Designing a minibinder for a Medicago truncatula kinase

The target is a putative non-specific serine/threonine protein kinase from Medicago truncatula.

Target sequence: MFDSPTHDLRGTVSPNLGNLSFLVILDLKNNSFGGQLPTELCSLCRLKVLDFSYNEFVGGIPNALGDLSQLQYLYLGANNFSGFLPQSIGNLRRLKVLKIGNNKLSRLIPQTISNMSSLEYLGLPFNYFSGGK

Starting binder: MSAREEIKELLEEIKGKYGEEAREKAERMIELLEEGTMEAFEEMVDVFVELPKLVSDPEDSRLTHLMAELQFELQ

Predicted structure:
């Protein structure tokens, strides 16, 4: 069972987690992590499943998240993420599921999502996205 | 019980329960689990994420947690 990477269940995610280059699945779901996502996680190029849902993360979704080219499942829902869903999300050509509901994301949903030919499910409810039709 | 052993038990259960596509994928995952390498694990995750959601939803399954644990055991 992988609960939390270390002794930091209620704090922030250590940038040192980005050193675990073997990670294919990173699941920190349903903890009390806060702060911003460390951009070092965006170097974990083998990641296929990333689940940070049900935490207390804040700040923006890093543009570099689009570098995780192997990613197939991305769950960031039920946090306090703000700012925009970055255009680079469209770079995730293998992504099958994106769930980012229940956050504070704003502005337009990027048109680059139309390039995500593998996408089977897109969950965005309970945010502040504009142009909601 | 190790993550490997628990994963095998769940995959054997899946083999018997959800039709031919799920059975074939579970059988392939068991083969890869037996190889026991990190390279096999990467391929096993490719098969895992293609299981029908009724069988295993990566967002909400015990199998997902065990797979995450296994990658540390392979180190």
């Amino acid at each position: 069972m992988f609960d939390s990477p270390t002794h930091d269940l209620r704090g922030t995610v250590s940038p040192n987690l980005g050193n675990l280059s073997f990670l294919v699945i990173l699941d920190l779901k349903n903890n009390s992590f806060g702060g911003q996502l460390p951009t070092e996680l965006c170097s974990l190029c083998r990641l296929k499943v990333l689940d940070f849902s049900y935490n207390e993360f804040v700040g923006g979704i890093p543009n570099a998240l689009g570098d995780l080219s192997q990613l197939q499942y991305l769950y960031l829902g039920a946090n306090n993420f703000s700012g925009f869903l970055p255009q680079s999300i469209g770079n995730l050509r293998r992504l099958k599921v994106l769930k980012i509901g229940n956050n504070k994301l704003s502005r337009l949903i990027p048109q680059t999502i139309s390039n995500m030919s593998s996408l089977e499910y897109l969950g965005l409810p309970f945010n502040y996205f504009s142009g909601g039709k | 019980m190790s993550a490997r052993e628990e994963i095998k038990e769940l995959l054997e259960e899946i083999k018997g329960k959800y039709g031919e596509e799920a059975r074939e994928k579970a059988e392939r995952m068991i083969e890869l689990l037996e190889e026991g390498t990190m390279e096999a694990f990467e391929e096993m995750v490719d098969v895992f994420v293609e299981l029908p959601k009724l069988v295993s939803d990566p967002e909400d399954s015990r199998l997902t947690h065990l797979m995450a644990e296994l990658q540390f055991e392979l180190q």

All structures here are computed, and every effect on binding is predicted rather than measured.

1. Problem: Is a binder with glutamine in place of Asp46 and methionine in place of Lys53 an upgrade over the start? Solution: No, it's a predicted sideways move, and the start stays. Gln46 hydrogen-bonds to target Lys48 and Gln72 but gives up the salt bridge to that lysine. Loop position 53 makes no lasting contact either way.

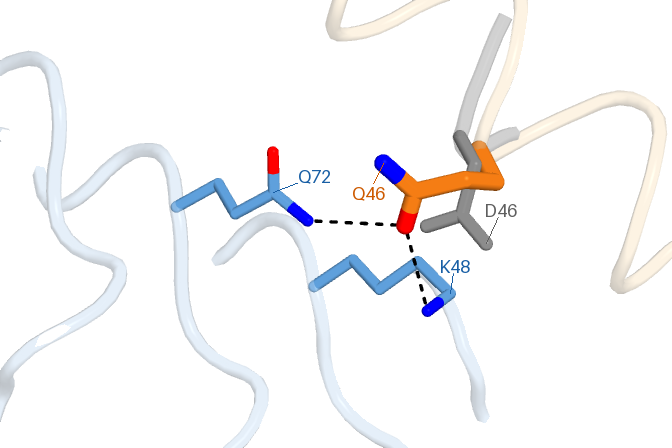
Glutamine in place of Asp46 near target Lys48 and Gln72, with the old side chain gray, the new orange and target residues blue. Only one of the repeated predictions is pictured each time, with dashes for its possible hydrogen bonds; the discussion ignores those that don't recur across predictions.

2. Problem: True or false: alanine in place of Met38 and aspartate in place of Glu69 would boost the binder's affinity. Solution: False; predicted affinity goes down. Met38 only grazes target Phe22 and Val24, and alanine loses that touch. Neither residue at 69 holds the target, so the contacts explain little.

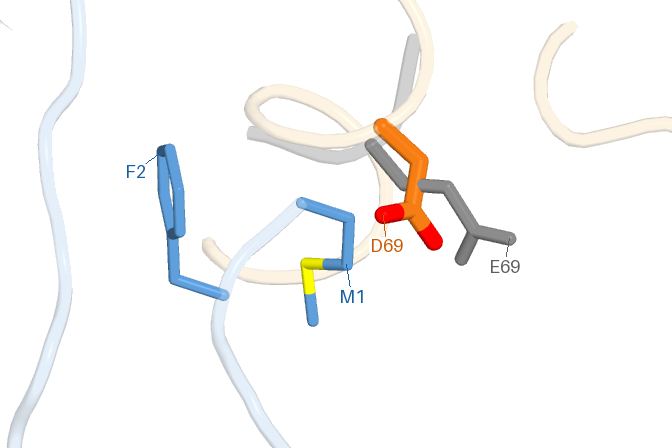
Aspartate in place of Glu69, with target Met1 and Phe2.

3. Problem: Do arginine in place of Glu42, valine in place of Thr64 and threonine in place of His65 make a poorer binder than the start? Solution: Yes, a far poorer one is predicted, with no reliable placement. Glu42 pairs with target Arg46, so reversing its charge plausibly brings repulsion, though the other changes may contribute.

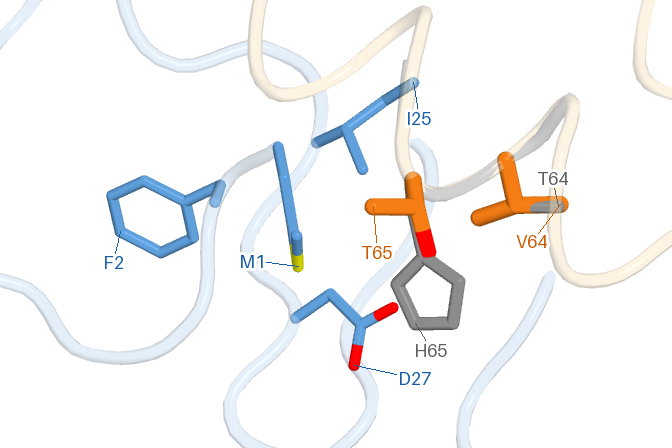
Valine and threonine in place of Thr64 and His65, overlaid on the earlier pose, with target Met1, Phe2, Ile25 and Asp27.

4. Problem: Are alanine in place of the binder's Val49 and arginine in place of Ala68 an upgrade? Solution: No, they're a large predicted downgrade, leaving the binding mode uncertain. Val49 rests on target Tyr73, and Ala68 on target Ile25. Shrinking the first may leave a gap, while enlarging the second may crowd the interface.

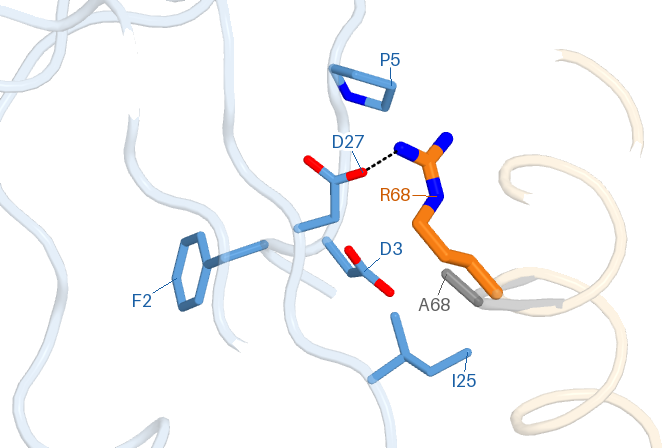
Arginine in place of Ala68, with target Pro5, Ile25 and Asp27.

5. Problem: True or false: histidine in place of Glu59 and phenylalanine in place of Gln71 would boost affinity. Solution: False; predicted affinity falls sharply, and no convincing complex emerges. Glu59 forms a salt bridge with target Lys99, and Gln71 hydrogen-bonds to the backbone of target Val24 and Ile25. A phenyl ring cannot supply those hydrogen bonds.

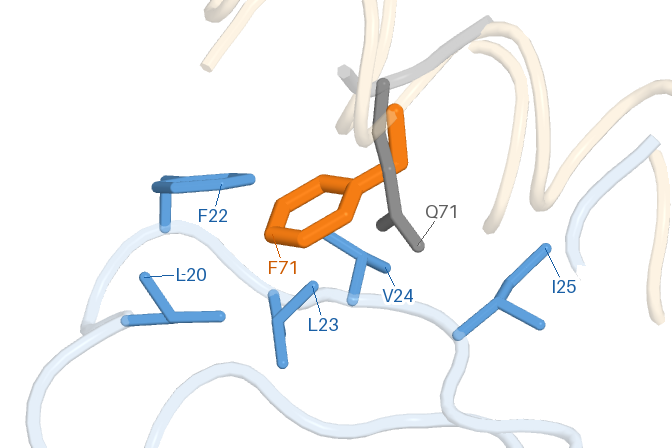
Phenylalanine in place of Gln71, overlaid on the earlier pose, with target Leu23, Val24 and Ile25.

6. Problem: Is the mutant with asparagine in place of Pro58 and tryptophan in place of Glu69 a poorer binder? Solution: Yes, it is predicted to be poorer. The loop proline leans on target Tyr73, whereas neither new residue finds a steady partner. Losing that packing, or proline's rigidity, may be the cost.

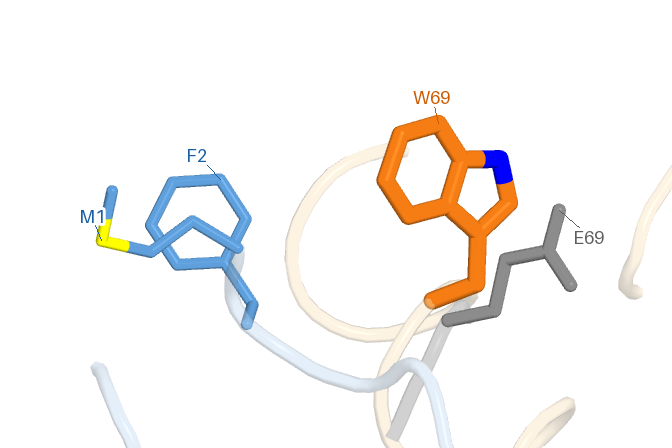
Tryptophan in place of Glu69, with target Met1 and Phe2.

7. Problem: Are tryptophan in place of Glu59 and leucine in place of Gln71 an upgrade? Solution: No, they're a steep predicted downgrade, without a trustworthy pose. Leucine is roughly glutamine's size but cannot hydrogen-bond to the target backbone, and tryptophan offers target Lys99 no negative charge. Polar chemistry seems to matter at one or both sites.

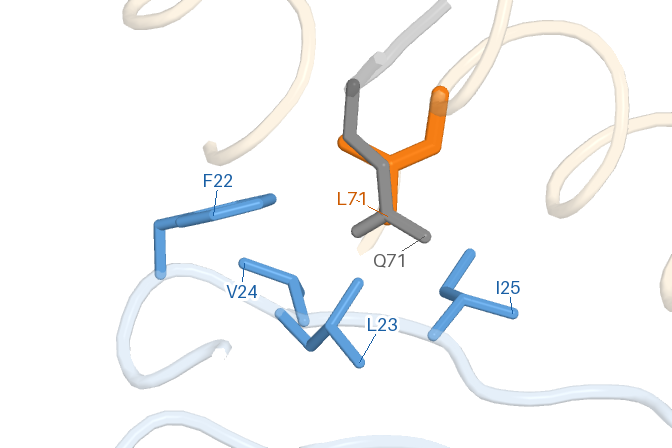
Leucine in place of Gln71, with target Phe22 through Ile25.

8. Problem: True or false: proline in place of Glu42, aspartate in place of Glu59 and histidine in place of Phe72 would boost affinity. Solution: False; computed affinity plunges, and placement becomes unclear. Proline removes the charge facing target Arg46 and may distort helix 3. Aspartate shortens the reach toward target Lys99, and histidine is more polar than the ring lying on target Leu20, Phe22 and Leu23.

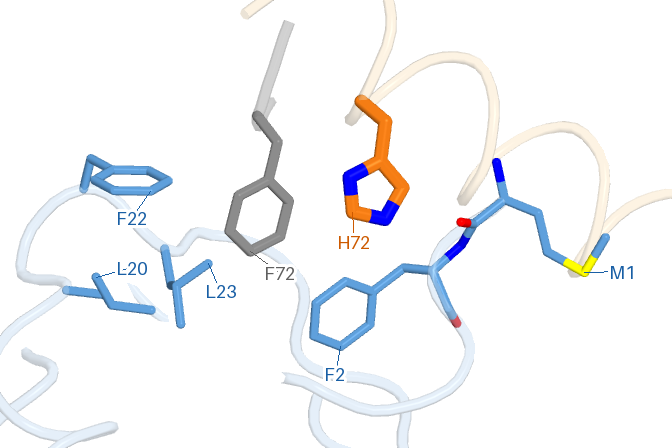
Histidine in place of Phe72, overlaid on the earlier pose, with target Leu20, Phe22 and Leu23.

9. Problem: Do glutamine in place of Asp46, tryptophan in place of Val49 and phenylalanine in place of Glu59 make a poorer binder? Solution: Yes, much poorer by prediction, with no settled arrangement. Mutant 1 tolerates Gln46, so suspicion falls on tryptophan's bulk against target Tyr73 and the lost pairing with target Lys99.

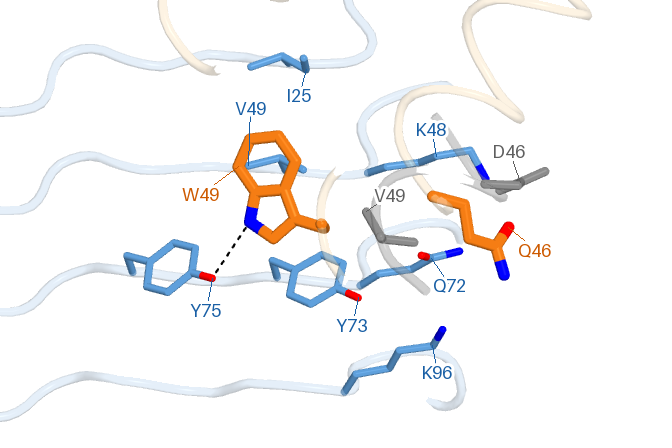
Tryptophan and glutamine in place of binder Val49 and Asp46, with target Lys48, Gln72 and Tyr73.

10. Problem: Are alanine in place of Val45 and methionine in place of Phe72 an upgrade? Solution: No, they're a large predicted downgrade. Val45 nestles against target Val24, Ile25 and Lys48, a patch alanine hardly reaches. Met72 keeps target Phe22 but loses Leu20 and Leu23. Thinner hydrophobic packing is the likely cause, although binder Phe48 now meets target Ile25.

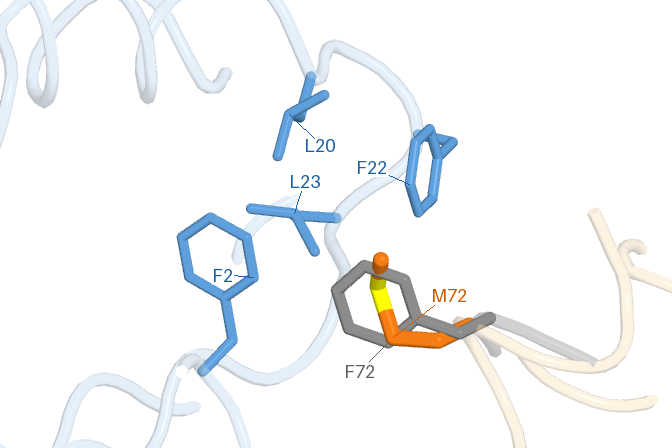
Methionine in place of Phe72, with target Leu20, Phe22 and Leu23.

11. Problem: True or false: aspartate in place of Glu50 and glutamate in place of Asp60 would boost affinity. Solution: True, predicted affinity goes up, and both changes are kept. Glu50 only brushes target Lys96, whereas Asp50 forms a salt bridge with it, despite the like charge of target Glu120 nearby. Glu60 adds a faint touch on target Tyr75. The bridge may explain the gain, but neither change is tested alone.

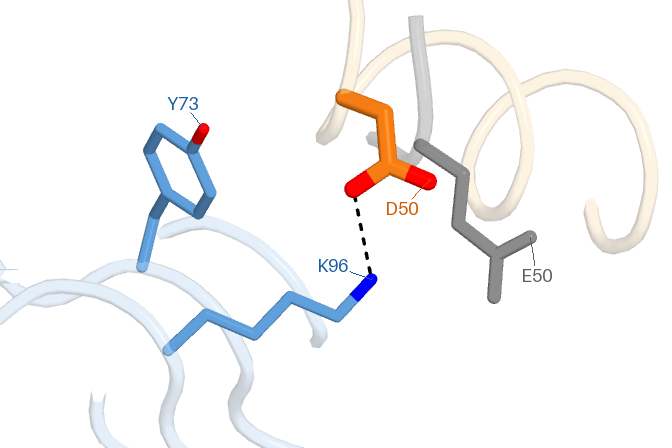
Aspartate in place of Glu50, with target Tyr73 and Lys96.

12. Problem: Do leucine in place of Asp46 and asparagine in place of both Lys53 and His65 make a poorer binder than the best design so far? Solution: Yes, far poorer in the model, with no dependable pose. In the best design so far, Asp46 pairs with target Lys48 and Lys53 with target Glu120, while His65 just skims target Asp27. Neutral replacements forfeit both salt bridges, which may contribute.

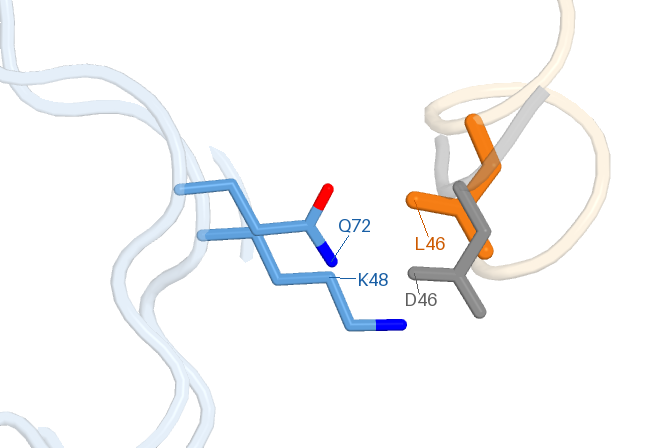
Leucine in place of Asp46, with target Lys48 and Gln72.

13. Problem: Are isoleucine in place of Thr64 and glutamate in place of His65 an upgrade? Solution: Yes, they're a predicted upgrade, and both carry forward. Thr64 lies against target Asp27; the larger, nonpolar isoleucine also reaches Val49 and Tyr73 on the target's strands. Glu65 forms a salt bridge with target Lys29, and binder Glu60 gains one with target Lys99. Packing and charge may both help.

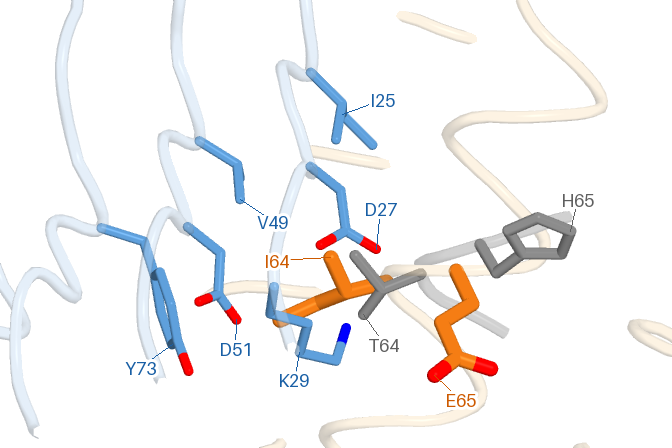
Isoleucine and glutamate in place of Thr64 and His65, with target Asp27, Lys29, Val49 and Tyr73.

14. Problem: True or false: alanine in place of Arg4, isoleucine in place of Lys53 and methionine in place of Asp57 would boost affinity. Solution: True, predicted affinity rises, making this the best design so far. None of the new residues steadily touches the target, and the bridge to target Glu120 disappears. However, binder Leu54 now meets target Tyr73, and binder Val55 meets target Val97 and Tyr121, suggesting that the loop settles more snugly.

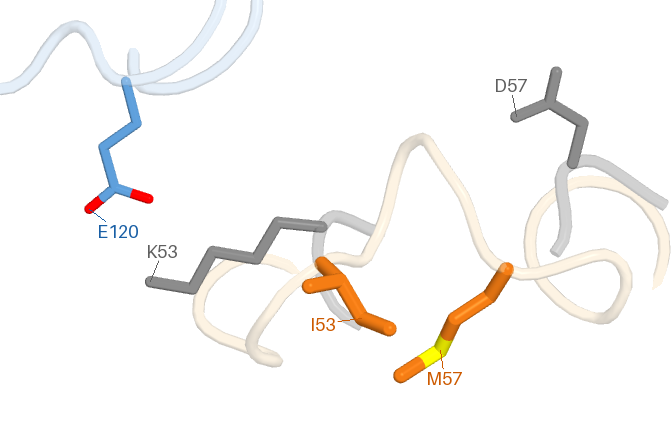
Isoleucine and methionine in place of Lys53 and Asp57, with target Glu120.

15. Problem: Is the mutant with glutamine in place of Asp46 and serine in place of Met67 a poorer binder? Solution: Yes, it is predicted to be far poorer. Gln46 again trades the salt bridge with target Lys48 for a hydrogen bond, and little Ser67 scarcely reaches target Ile25, which methionine covers. Since mutant 1 tolerates Gln46, lost packing is the likelier cause, though the backgrounds differ.

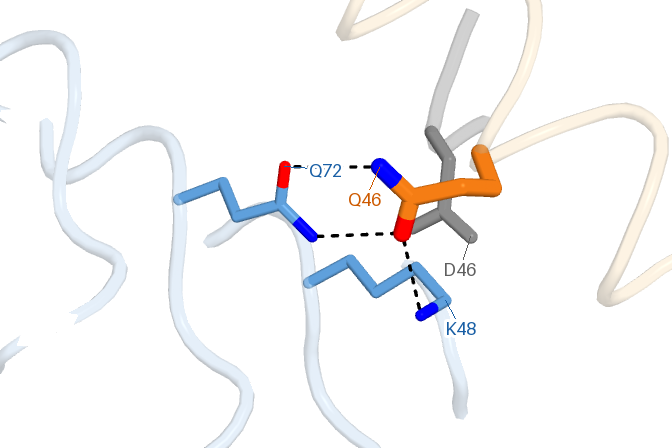
Glutamine in place of Asp46, with target Lys48 and Gln72.

16. Problem: Are aspartate in place of Glu42 and leucine in place of Phe72 an upgrade? Solution: No, they're a predicted sideways move, and neither is kept. Asp42 bridges to both target Arg46 and Lys48 but loses packing on target Val24. Leu72 retains target Phe22 while releasing Asp3 and Leu23. Gains and losses may cancel.

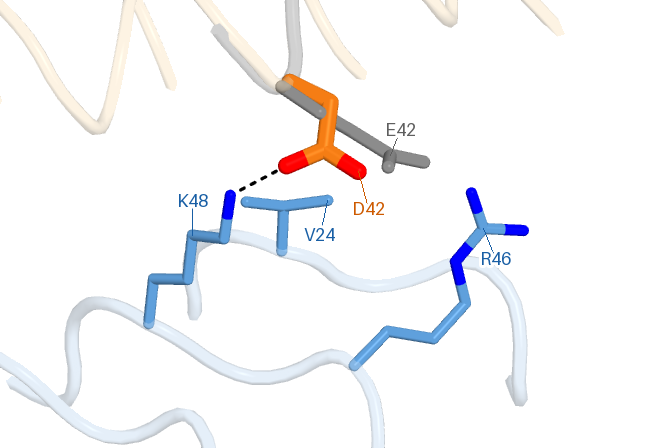
Aspartate in place of Glu42, with target Val24, Arg46 and Lys48.

17. Problem: True or false: valine in place of Ile64, arginine in place of Glu65 and leucine in place of Gln71 would boost affinity. Solution: False; expected affinity drops steeply, and the pose is uncertain. Valine trims the side chain reaching target Val49 and Tyr73. Arginine reverses the charge of Glu65, which by now rests on target Pro5, and leucine again forfeits hydrogen bonds to the target backbone. Any of these could hurt.

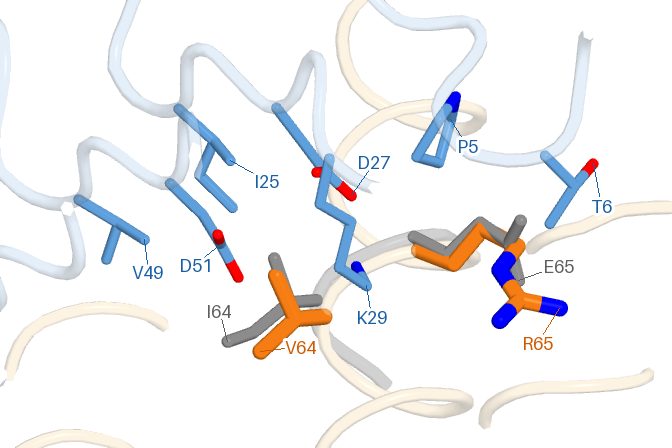
Valine and arginine in place of Ile64 and Glu65, overlaid on the earlier pose, with target Pro5, Asp27, Lys29 and Val49.

18. Problem: Do glutamine in place of Val49 and tryptophan in place of Met67 make a poorer binder? Solution: Yes, a much poorer one is predicted, with no clear docking position. Binder Val49 sits against target Gln72, Tyr73 and Lys96, and Met67 against target Ile25. A longer polar chain and a bulky ring may fit these spaces badly.

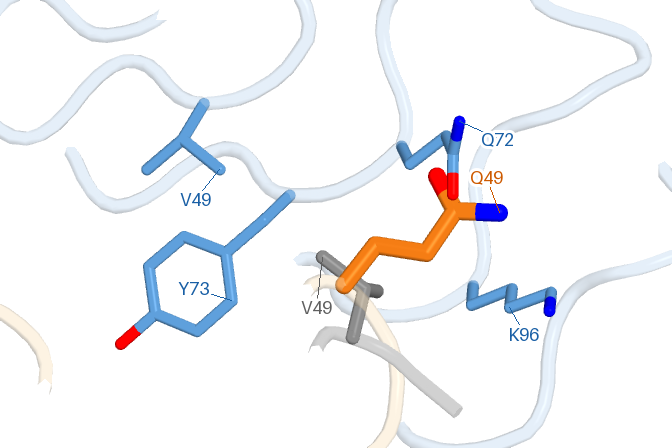
Glutamine in place of binder Val49, overlaid on the earlier pose, with target Gln72, Tyr73 and Lys96.

19. Problem: Are phenylalanine in place of Glu42 and leucine in place of both Val45 and Gln71 an upgrade? Solution: No, they're a large predicted downgrade, with no reliable complex. The new side chains can neither form a salt bridge with target Arg46 nor hydrogen-bond to the target backbone, and Leu45 may crowd target Val24 and Ile25. Every mutant replacing Gln71 fares far worse, though none changes it alone.

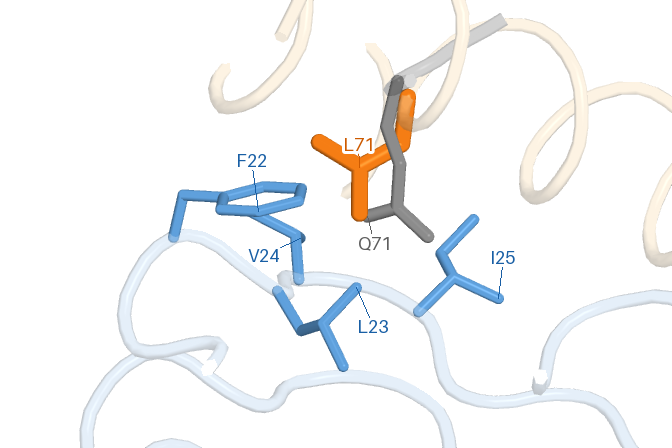
Leucine in place of Gln71, overlaid on the earlier pose, with target Phe22 through Ile25.

The best design overall is mutant 14, carrying Ala4, Asp50, Ile53, Met57, Glu60, Ile64 and Glu65. It is predicted to bind far better than the start, through a confidently modelled interface.

Final binder: MSAAEEIKELLEEIKGKYGEEAREKAERMIELLEEGTMEAFEEMVDVFVDLPILVSMPEESRLIELMAELQFELQ

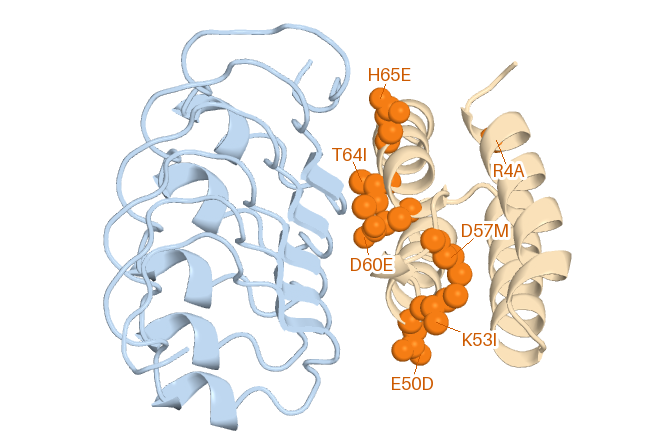
The final complex, with the target pale blue, the binder pale orange and side chains that differ from the start as orange spheres.

What does this target want from a binder? The predictions favor a close-fitting nonpolar center on helices 3 and 4. Binder Phe41, Val45, Met67 and little Ala68 cover the patch at target Val24 and Ile25, while Phe72 covers target Phe22 and Leu23. Binder Val49, Ile64 and loop residue Leu54 gather around target Tyr73, and Val55 extends the packing to target Val97 and Tyr121.

Around that center, they favor glutamine at 71 to hydrogen-bond with the target backbone, and acidic side chains at 42, 46, 50 and 60 facing target Arg46, Lys48, Lys96 and Lys99, respectively. Because the changes come in groups, rules for single positions remain inferences. Still, the predictions argue against reversing those charges, putting a hydrophobic residue at 71, and either shrinking or overfilling the central side chains.